The target, very short patch repair endonuclease from bacteria: MADKLTKAARSALMSRVKQRHTAPELLIRSLLHRAGFRFRLHSPKLPGRPDIIFPGRRKVVFVHGCFWHGHDCRRGKAPSSNKRFWQKKISGNRLRDEQTIGRLKELGWESFIVWECETKEAEIITGKLAQFLE

The starting binder, a nanobody: EVQLVESGGGLVQPGGSLRLSCTASGMISDDYIMGWYRQAPGNQRELAATIDSDGDTDYADSVKGRFTISRDKNTVYLQMNSLKPEDTAVYYCHLAEMRGFYGPAEYWGQGTQVTVSS

Predicted complex (target, then binder):
Amino acid sequence: MADKLTKAARSALMSRVKQRHTAPELLIRSLLHRAGFRFRLHSPKLPGRPDIIFPGRRKVVFVHGCFWHGHDCRRGKAPSSNKRFWQKKISGNRLRDEQTIGRLKELGWESFIVWECETKEAEIITGKLAQFLE
Amino acid sequence: EVQLVESGGGLVQPGGSLRLSCTASGMISDDYIMGWYRQAPGNQRELAATIDSDGDTDYADSVKGRFTISRDKNTVYLQMNSLKPEDTAVYYCHLAEMRGFYGPAEYWGQGTQVTVSS
């Protein structure tokens, strides 16, 4: 095993690691690449740390998990247990998302959100992305 | 990995009291909800009581006024007073925390038997 962290240190590390390079994100990158688009993956200067960045177009794409960002779909539905707690947390994320999109717009960047569930329909989401990107 | 260690179950007469405890080993996030679910033979597992990282509590109607949940650091306590035979169940500690892309990370204890003898 290359990982020599103690159980406690590993748990602390995992709690601070943001979910990046998820399977939906990798799929969207692949679709964009196959469609002929060029992009960058990171910019430390942009609000919200967008998943996919098109600097020449001043456009960004976020790939959001449906649960944590409260998508109006089956996967975004809060669990029946602890409903008040989860609704509070998801509402906070949605507010933060709105604020991030607003800050990006103030800086001259347009944003597009790809929801986790939309990655199941590759042709449809590719078309929407192409339209967003011109 | 988080593990939950439960204690405090046992046999008690109707009207008696028990105190359950559950300690989460390992590091947990700043945002979580922790509590107790119970399952009697032949029934579905049901919520008994929860407490979140902000200190907000919730109780099943069947235990309100009799059970009190509290938290001290990574340990959650369930004080069970005025116990009734219908409180007989396996009580499972549960932790759900804000971690993971697709939904919360959830952990369950091994369960502890509470028996209220008539």
């Amino acid at each position: 095993m290359a990982d020599k962290l103690t159980k406690a240190a590993r748990s602390a590390l995992m709690s601070r690691v943001k979910q990046r390079h998820t399977a939906p994100e990798l799929l969207i990158r692949s679709l964009l690449h196959r469609a002929g688009f060029r992009f960058r993956l990171h910019s430390p200067k942009l609000p919200g740390r967008p998943d996919i960045i098109f600097p020449g177009r001043r456009k960004v794409v976020f790939v959001h998990g449906c649960f944590w960002h409260g998508h109006d779909c089956r996967r975004g539905k809060a669990p029946s247990s602890n409903k008040r707690f989860w609704q509070k947390k998801i509402s906070g994320n949605r507010l933060r998302d709105e604020q991030t999109i607003g800050r990006l717009k103030e800086l001259g960047w347009e944003s597009f959100i790809v929801w986790e569930c939309e990655t199941k329909e590759a042709e449809i989401i590719t078309g929407k992305l192409a339209q967003f990107l011109e | 990995e988080v593990q939950l260690v439960e204690s405090g179950g046992g046999l008690v007469q109707p009207g008696g009291s028990l105190r359950l405890s559950c300690t989460a080993s390992g590091m947990i996030s700043d945002d979580y909800i922790m509590g107790w679910y119970r399952q009697a033979p032949g029934n579905q597992r049901e919520l008994a009581a929860t407490i979140d990282s902000d200190g907000d509590t919730d109780y099943a109607d069947s235990v309100k006024g009799r059970f009190t949940i509290s938290r001290d650091k990574n340990t959650v306590y369930l004080q069970m007073n005025s116990l009734k035979p219908e409180d007989t169940a396996v009580y499972y500690c549960h932790l759900a925390e804000m971690r993971g892309f697709y939904g919360p990370a959830e952990y369950w204890g091994q369960g502890t038997q509470v028996t209220v003898s008539s």

The site spanned the target's helical residues Asn82's neighbours Phe85, Trp86, Lys88 and Lys89, loop residue Asn82 itself, and a patch around Pro24, His64, Trp68 and Glu116. The binder's CDR1 and CDR2 loops faced the first region, while CDR3 reached across both. We'll number each chain sequentially, without an antibody scheme. Every structure and binding outcome here was predicted by computer, and none was measured.

## Mutant 1: positions 31 and 98

We began with glutamate in place of both Asp31 in CDR1 and Met98 in CDR3. Asp31 had formed a salt bridge with target Lys89, and Met98 had packed against target Trp68 and Lys89. With these tried, binding rose, per the model. Glu31 kept its bridge, while Glu98 still touched Trp68 and gained a bridge to Lys89. Extra negative charge beside that lysine probably helped, though neither mutation was tested alone. This mutant became the incumbent, the design to beat.

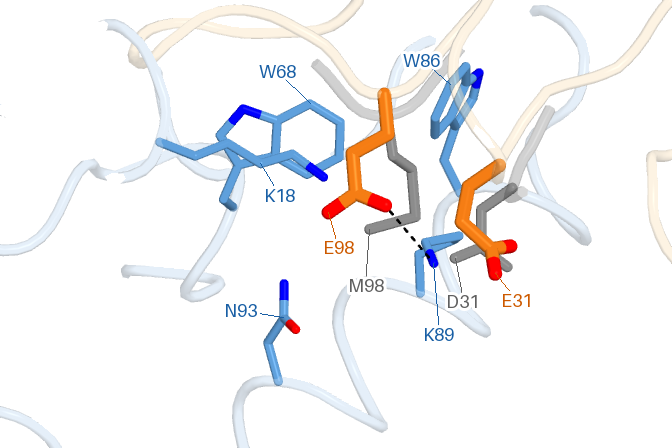
Glutamates at 31 and 98 with target Trp68 and Lys89, with old side chains gray, new ones orange and target residues blue. Each close-up shows one of several predicted models, with close polar atoms joined by dashes; a bond that most other predictions lack is treated as absent in the text.

## Mutant 2: position 33

Next came phenylalanine in place of Ile33, a CDR1 residue that had packed against target Asn82 and Phe85. When it came to this mutation, predicted binding got much worse. No reliable pose emerged; perhaps the rigid ring fitted poorly.

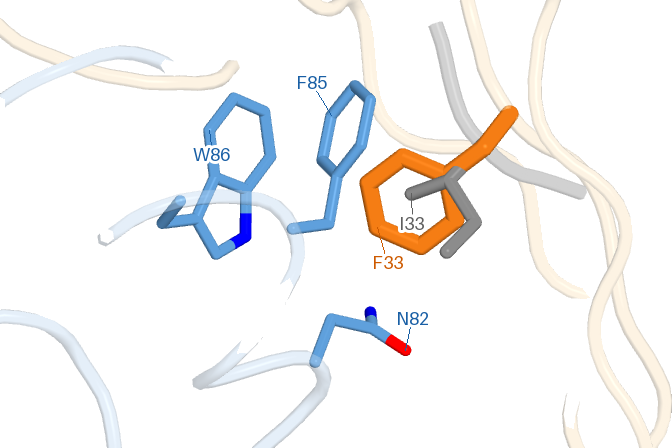
Phenylalanine at 33, laid onto the earlier pose, with target Asn82, Phe85 and Trp86.

## Mutant 3: position 33

Then came tyrosine in place of Ile33, against the same target Asn82 and Phe85. Here, computed binding went far down. Again the model could not settle on a pose, so adding a hydroxyl apparently did not rescue the ring.

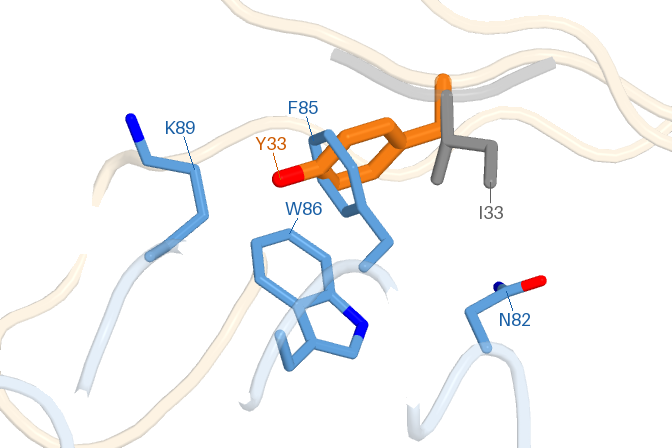
Tyrosine at 33, laid onto the earlier pose, with target Asn82, Phe85 and Trp86.

## Mutant 4: positions 27 and 101

This mutant had tyrosine in place of Met27 and leucine in place of Phe101. Met27, in CDR1, had touched target Arg10 and Ser11; Phe101, in CDR3, had nestled among target Thr22, Pro24, His64, Gly65 and Glu116. Following these mutations, the binder was predicted to bind far more weakly. It docked differently, with backbone hydrogen bonds from Tyr27 to target Arg20 and from Leu101 to target Arg75. Of the old pocket, Leu101 reached only Glu116, suggesting the ring was missed, though either mutation could have been responsible.

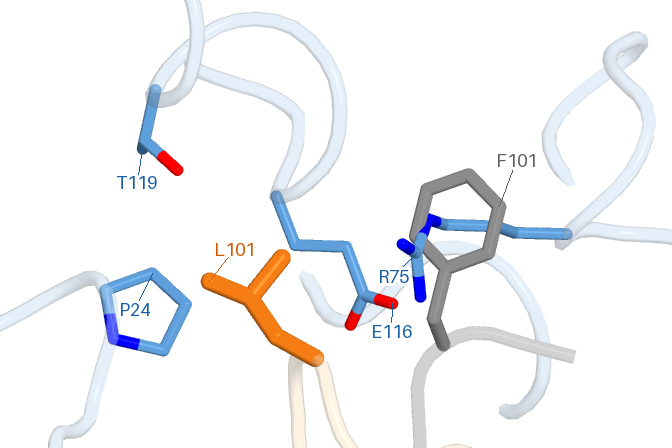
Leucine at 101 with target Pro24, Arg75 and Glu116, the old binder laid onto the new pose.

## Mutant 5: position 100

We tried isoleucine in place of Gly100, whose CDR3 backbone had hydrogen-bonded to target Trp68. Binding dropped, per the model. The pose shifted, Ile100 merely grazed target Gly65, Trp68 and Glu116, and binder Pro104 lost contact with Trp68. The loop may have needed glycine's smallness or flexibility.

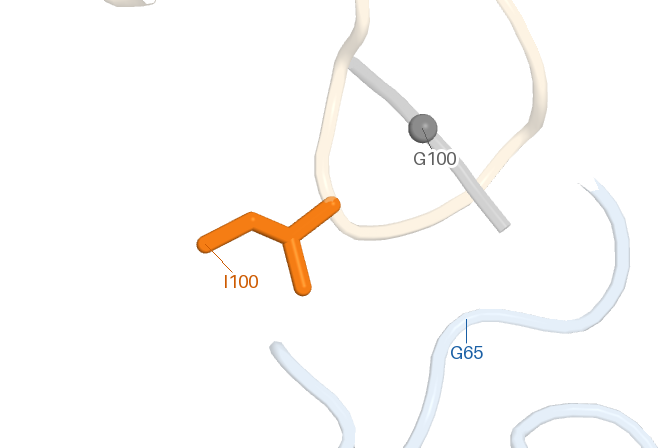
Isoleucine at 100 with target Gly65, the old binder laid onto the new pose.

## Mutant 6: positions 33 and 52

Now take methionine in place of Ile33 and lysine in place of Asp52, in CDR2. Both old residues had touched target Phe85, and Ile33 also Asn82. For this pair, predicted binding got much worse, and no dependable pose remained. A lysine near target Lys88 might have been repelled, but the methionine could also have mattered.

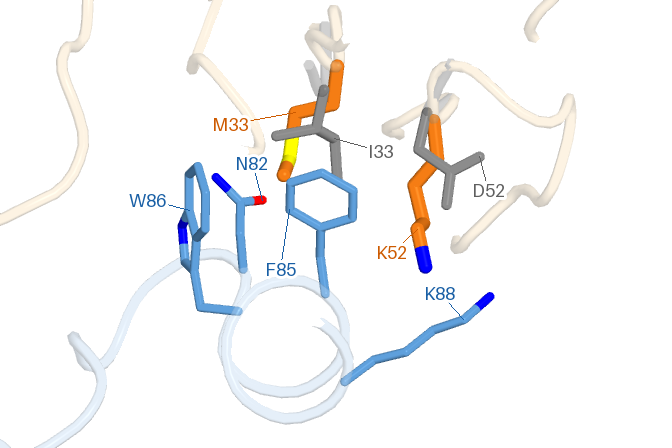
Methionine at 33 and lysine at 52, laid onto the earlier pose, with target Asn82, Phe85 and Lys88.

## Mutant 7: positions 33 and 98

Here we had alanine in place of Ile33 and phenylalanine in place of Glu98. Ile33 had packed on target Asn82 and Phe85, while Glu98 had touched target Trp68 and bridged to Lys89. Note the result: modelled binding went sharply down. Ala33 kept only Phe85. Phe98 packed widely, against target Phe67, Trp68, Phe85, Trp86 and Lys89, but the salt bridge was gone. As the pose shifted, binder Gly100 lost its bond to Trp68, and Tyr102 left target Pro24 and Glu116. The new contacts apparently could not make up the losses.

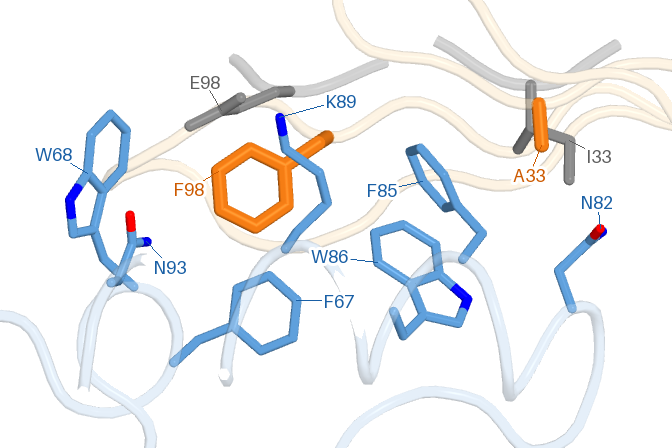
Alanine at 33 and phenylalanine at 98 with target Trp68, Phe85, Trp86 and Lys89.

## Mutant 8: positions 27 and 100

Next were glutamine in place of Met27, which had touched target Arg10 and Ser11, and leucine in place of Gly100, which had bonded to target Trp68. Following these mutations, the binder was expected to bind more weakly. Gln27 made no lasting contact, while Leu100 kept the backbone bond. Lost packing at 27 or added bulk at 100 could explain the decline.

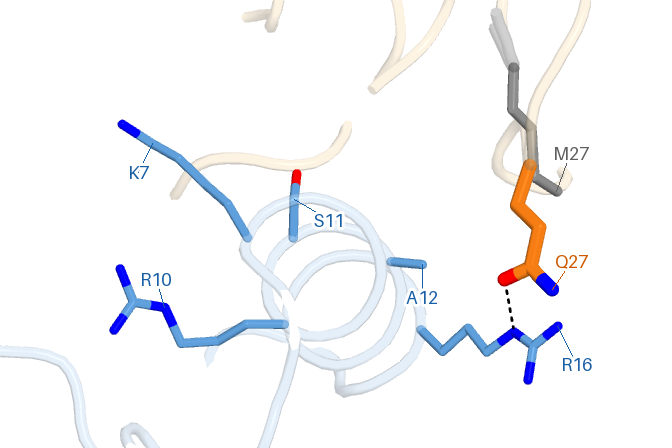
Glutamine at 27 with target Arg10 and Ser11.

## Mutant 9: position 33

We tried alanine in place of Ile33 on its own, trimming the side chain that had met target Asn82 and Phe85. Binding dropped steeply, per the model. Ala33 reached only Phe85, the pose moved, and binder Glu31 lost target Lys89. Alanine was probably too short to hold this region, and it was enough by itself to cause a large predicted loss.

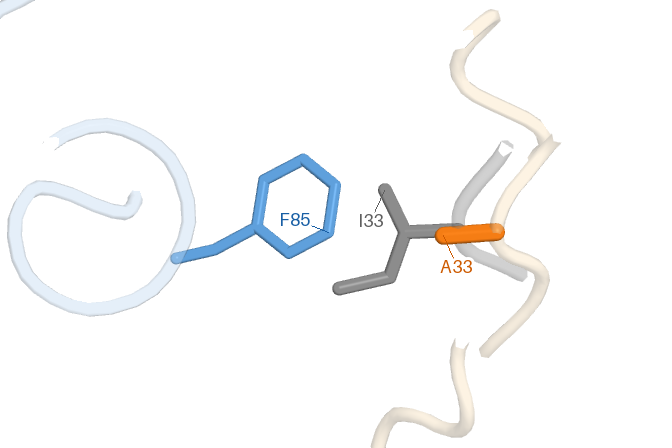
Alanine at 33 with target Phe85, the old binder laid onto the new pose.

## Mutant 10: positions 101 and 104

In CDR3 came serine in place of Phe101 and threonine in place of Pro104. Phe101 had filled the target's pocket around Pro24 and His64, and Pro104 had lain against target Phe67 and Trp86. With these, predicted binding got much worse. No trustworthy pose was found, plausibly because small polar residues replaced nonpolar packing at both places.

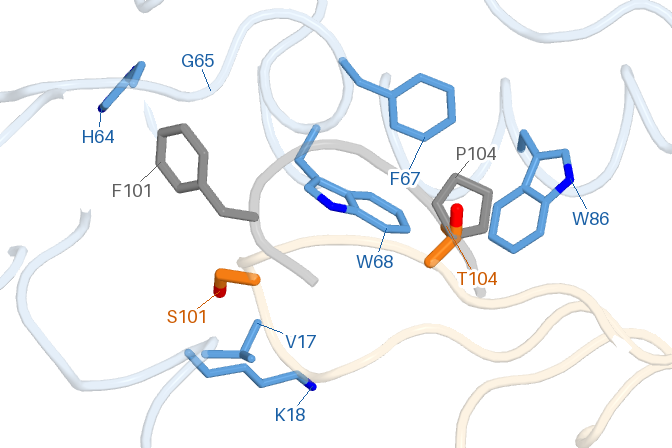
Serine at 101 and threonine at 104, laid onto the earlier pose, with target His64, Phe67 and Trp86.

## Mutant 11: position 33

Then came glutamine in place of Ile33, the residue against target Asn82 and Phe85. Here, computed binding went far up. Gln33 still packed on Phe85 and now hydrogen-bonded to Asn82. The pose shifted: binder Leu47 met Asn82, Ala96 met Phe85, and Asp52 bridged to target Lys88, while Glu31 and Asp54 lost their bridges. Glutamine seemed to offer reach without a ring's bulk, plus an amide suited to asparagine. This became the incumbent, keeping Glu31 and Glu98.

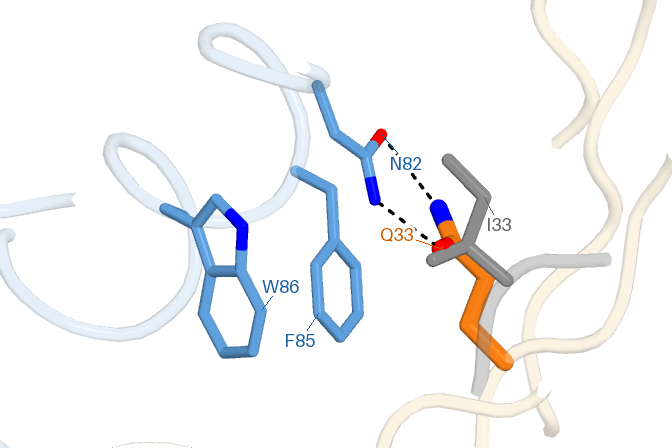
Glutamine at 33 with target Asn82, Phe85 and Trp86.

## Mutant 12: positions 96 and 100

This one had serine in place of Ala96 and phenylalanine in place of Gly100, both in CDR3. Ala96 had packed on target Phe85 and Trp86, while Gly100 now only brushed target Trp68. Following these mutations, the binder was predicted to bind far more weakly, with no convincing pose. Bulk at 100 was again a suspect, as was a hydroxyl beside the target's rings.

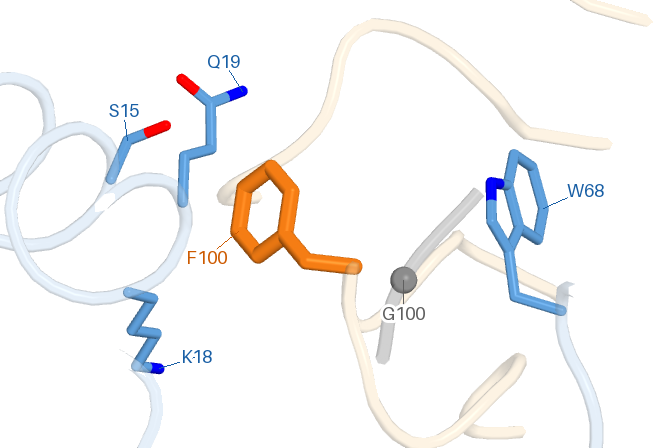
Phenylalanine at 100 with target Lys18, Gln19 and Trp68.

## Mutant 13: positions 101 and 104

We tried arginine in place of Phe101 and lysine in place of Pro104. Phe101's pocket now included target Val63, and Pro104 had rested on target Phe67 and Trp86. Binding dropped sharply, per the model. Arg101 formed salt bridges with target Glu25 and Asp51, but Lys104 found no stable partner, and the shifted pose cost binder Gln33 its hold on Asn82 and Phe85. Charge pairing seemed a poor substitute for the lost packing.

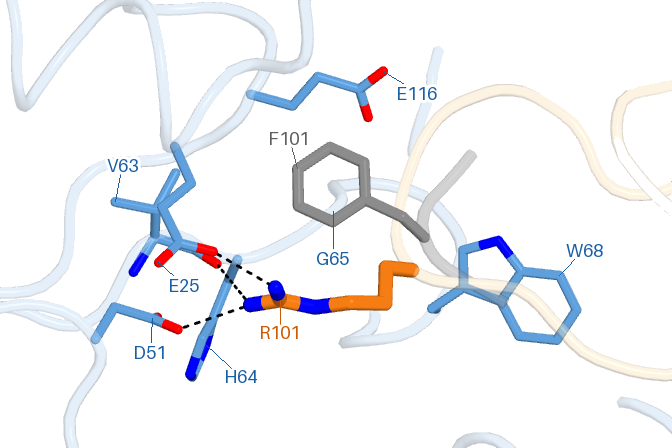
Arginine at 101 with target Glu25, Asp51 and Gly65.

## Mutant 14: positions 52 and 56

In CDR2 came tryptophan in place of Asp52 and glutamate in place of Asp56. Both aspartates had bridged to target Lys88, and Asp56 also to Arg84. When it came to this pair, predicted binding got much worse. The model gave no firm pose. Since glutamate preserved the charge, the bulky, neutral tryptophan was the likelier cause.

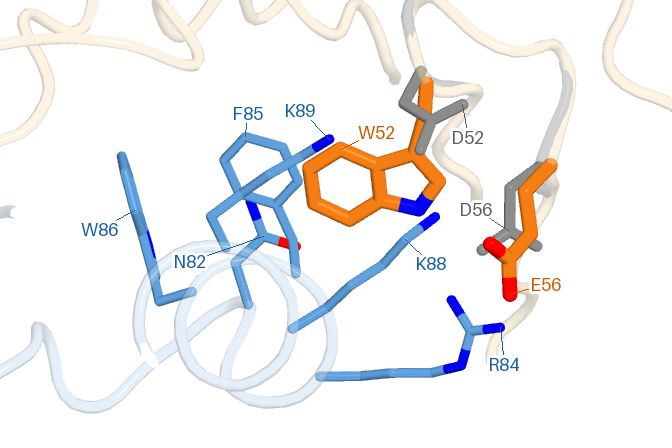
Tryptophan at 52 and glutamate at 56, laid onto the earlier pose, with target Arg84, Phe85 and Lys88.

## Mutant 15: position 56

Next was valine in place of Asp56, the partner of target Arg84 and Lys88. Note that modelled binding stayed roughly put. Val56 hardly touched Lys88, so those bridges apparently contributed little, which also pointed toward position 52 in the previous mutant. The incumbent stayed, with Asp56.

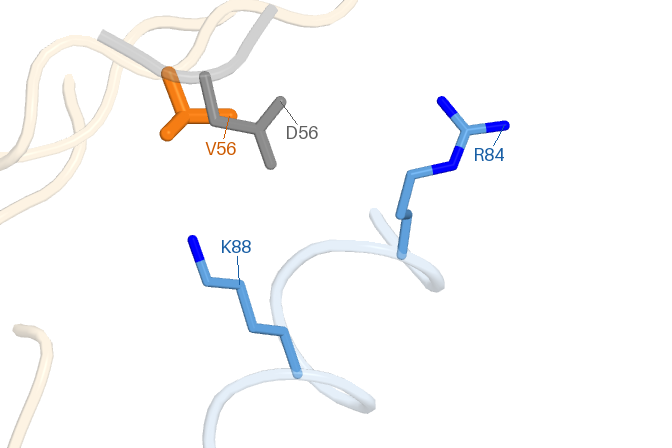
Valine at 56 with target Arg84 and Lys88.

## Mutant 16: positions 33 and 96

Here we had phenylalanine in place of Gln33 and serine in place of Ala96. Gln33 had bonded to target Asn82 and touched Phe85; Ala96 had packed on target Phe85 and Trp86. Following these mutations, the binder was expected to bind far more weakly. In a shifted pose, Phe33 packed on Asn82 and Phe85, Ser96 hydrogen-bonded to Asn82 and Trp86, and binder Leu47 left Asn82. Losing glutamine's bond probably hurt, though serine's share was unresolved.

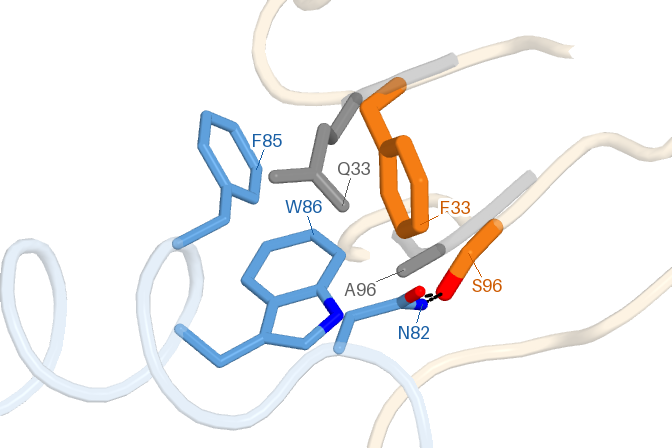
Phenylalanine at 33 and serine at 96 with target Asn82, Phe85 and Trp86.

## Mutant 17: position 102

We tried arginine in place of Tyr102, a CDR3 residue that had packed on target Pro24 and Glu116 and bonded through its backbone to Trp68. Binding dropped steeply, per the model, and no credible pose remained. Despite the nearby glutamate, this spot seemed to prefer a ring to a positive charge.

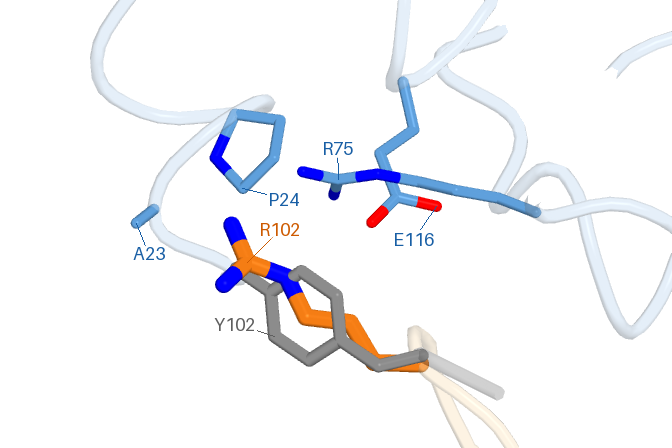
Arginine at 102 with target Pro24, Arg75 and Glu116.

## What the predictions favored

The best design was mutant 11, carrying Glu31, Gln33 and Glu98, with a confidently modelled interface and predicted binding far above the start.

Its sequence: EVQLVESGGGLVQPGGSLRLSCTASGMISDEYQMGWYRQAPGNQRELAATIDSDGDTDYADSVKGRFTISRDKNTVYLQMNSLKPEDTAVYYCHLAEERGFYGPAEYWGQGTQVTVSS

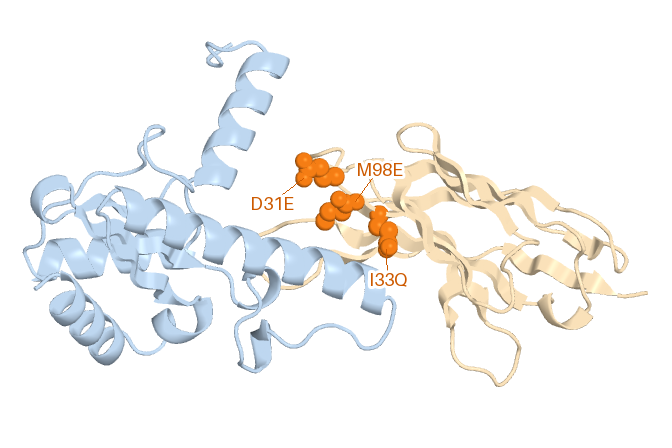
The final complex, target pale blue and binder pale orange, with side chains that differ from the start as orange spheres.

So what did this target want? Most clearly, the predictions favored glutamine at binder position 33, bonding to target Asn82 while packing on Phe85. They favored keeping aromatic Phe101 and Tyr102 against the target's Pro24 and Glu116, and small, flexible Gly100. Compact, nonpolar Ala96 and Pro104 suited target Trp86, and acidic Asp52 and Glu98 suited target Lys88 and Lys89, though these four positions and 101 were only changed in pairs. Asp56 looked dispensable, and Glu31 had ended up off the interface.

The predictions argued against rings or alanine at 33, bulk at 100, positive charge along the CDR3 tip and, less certainly, losing the acid at 52.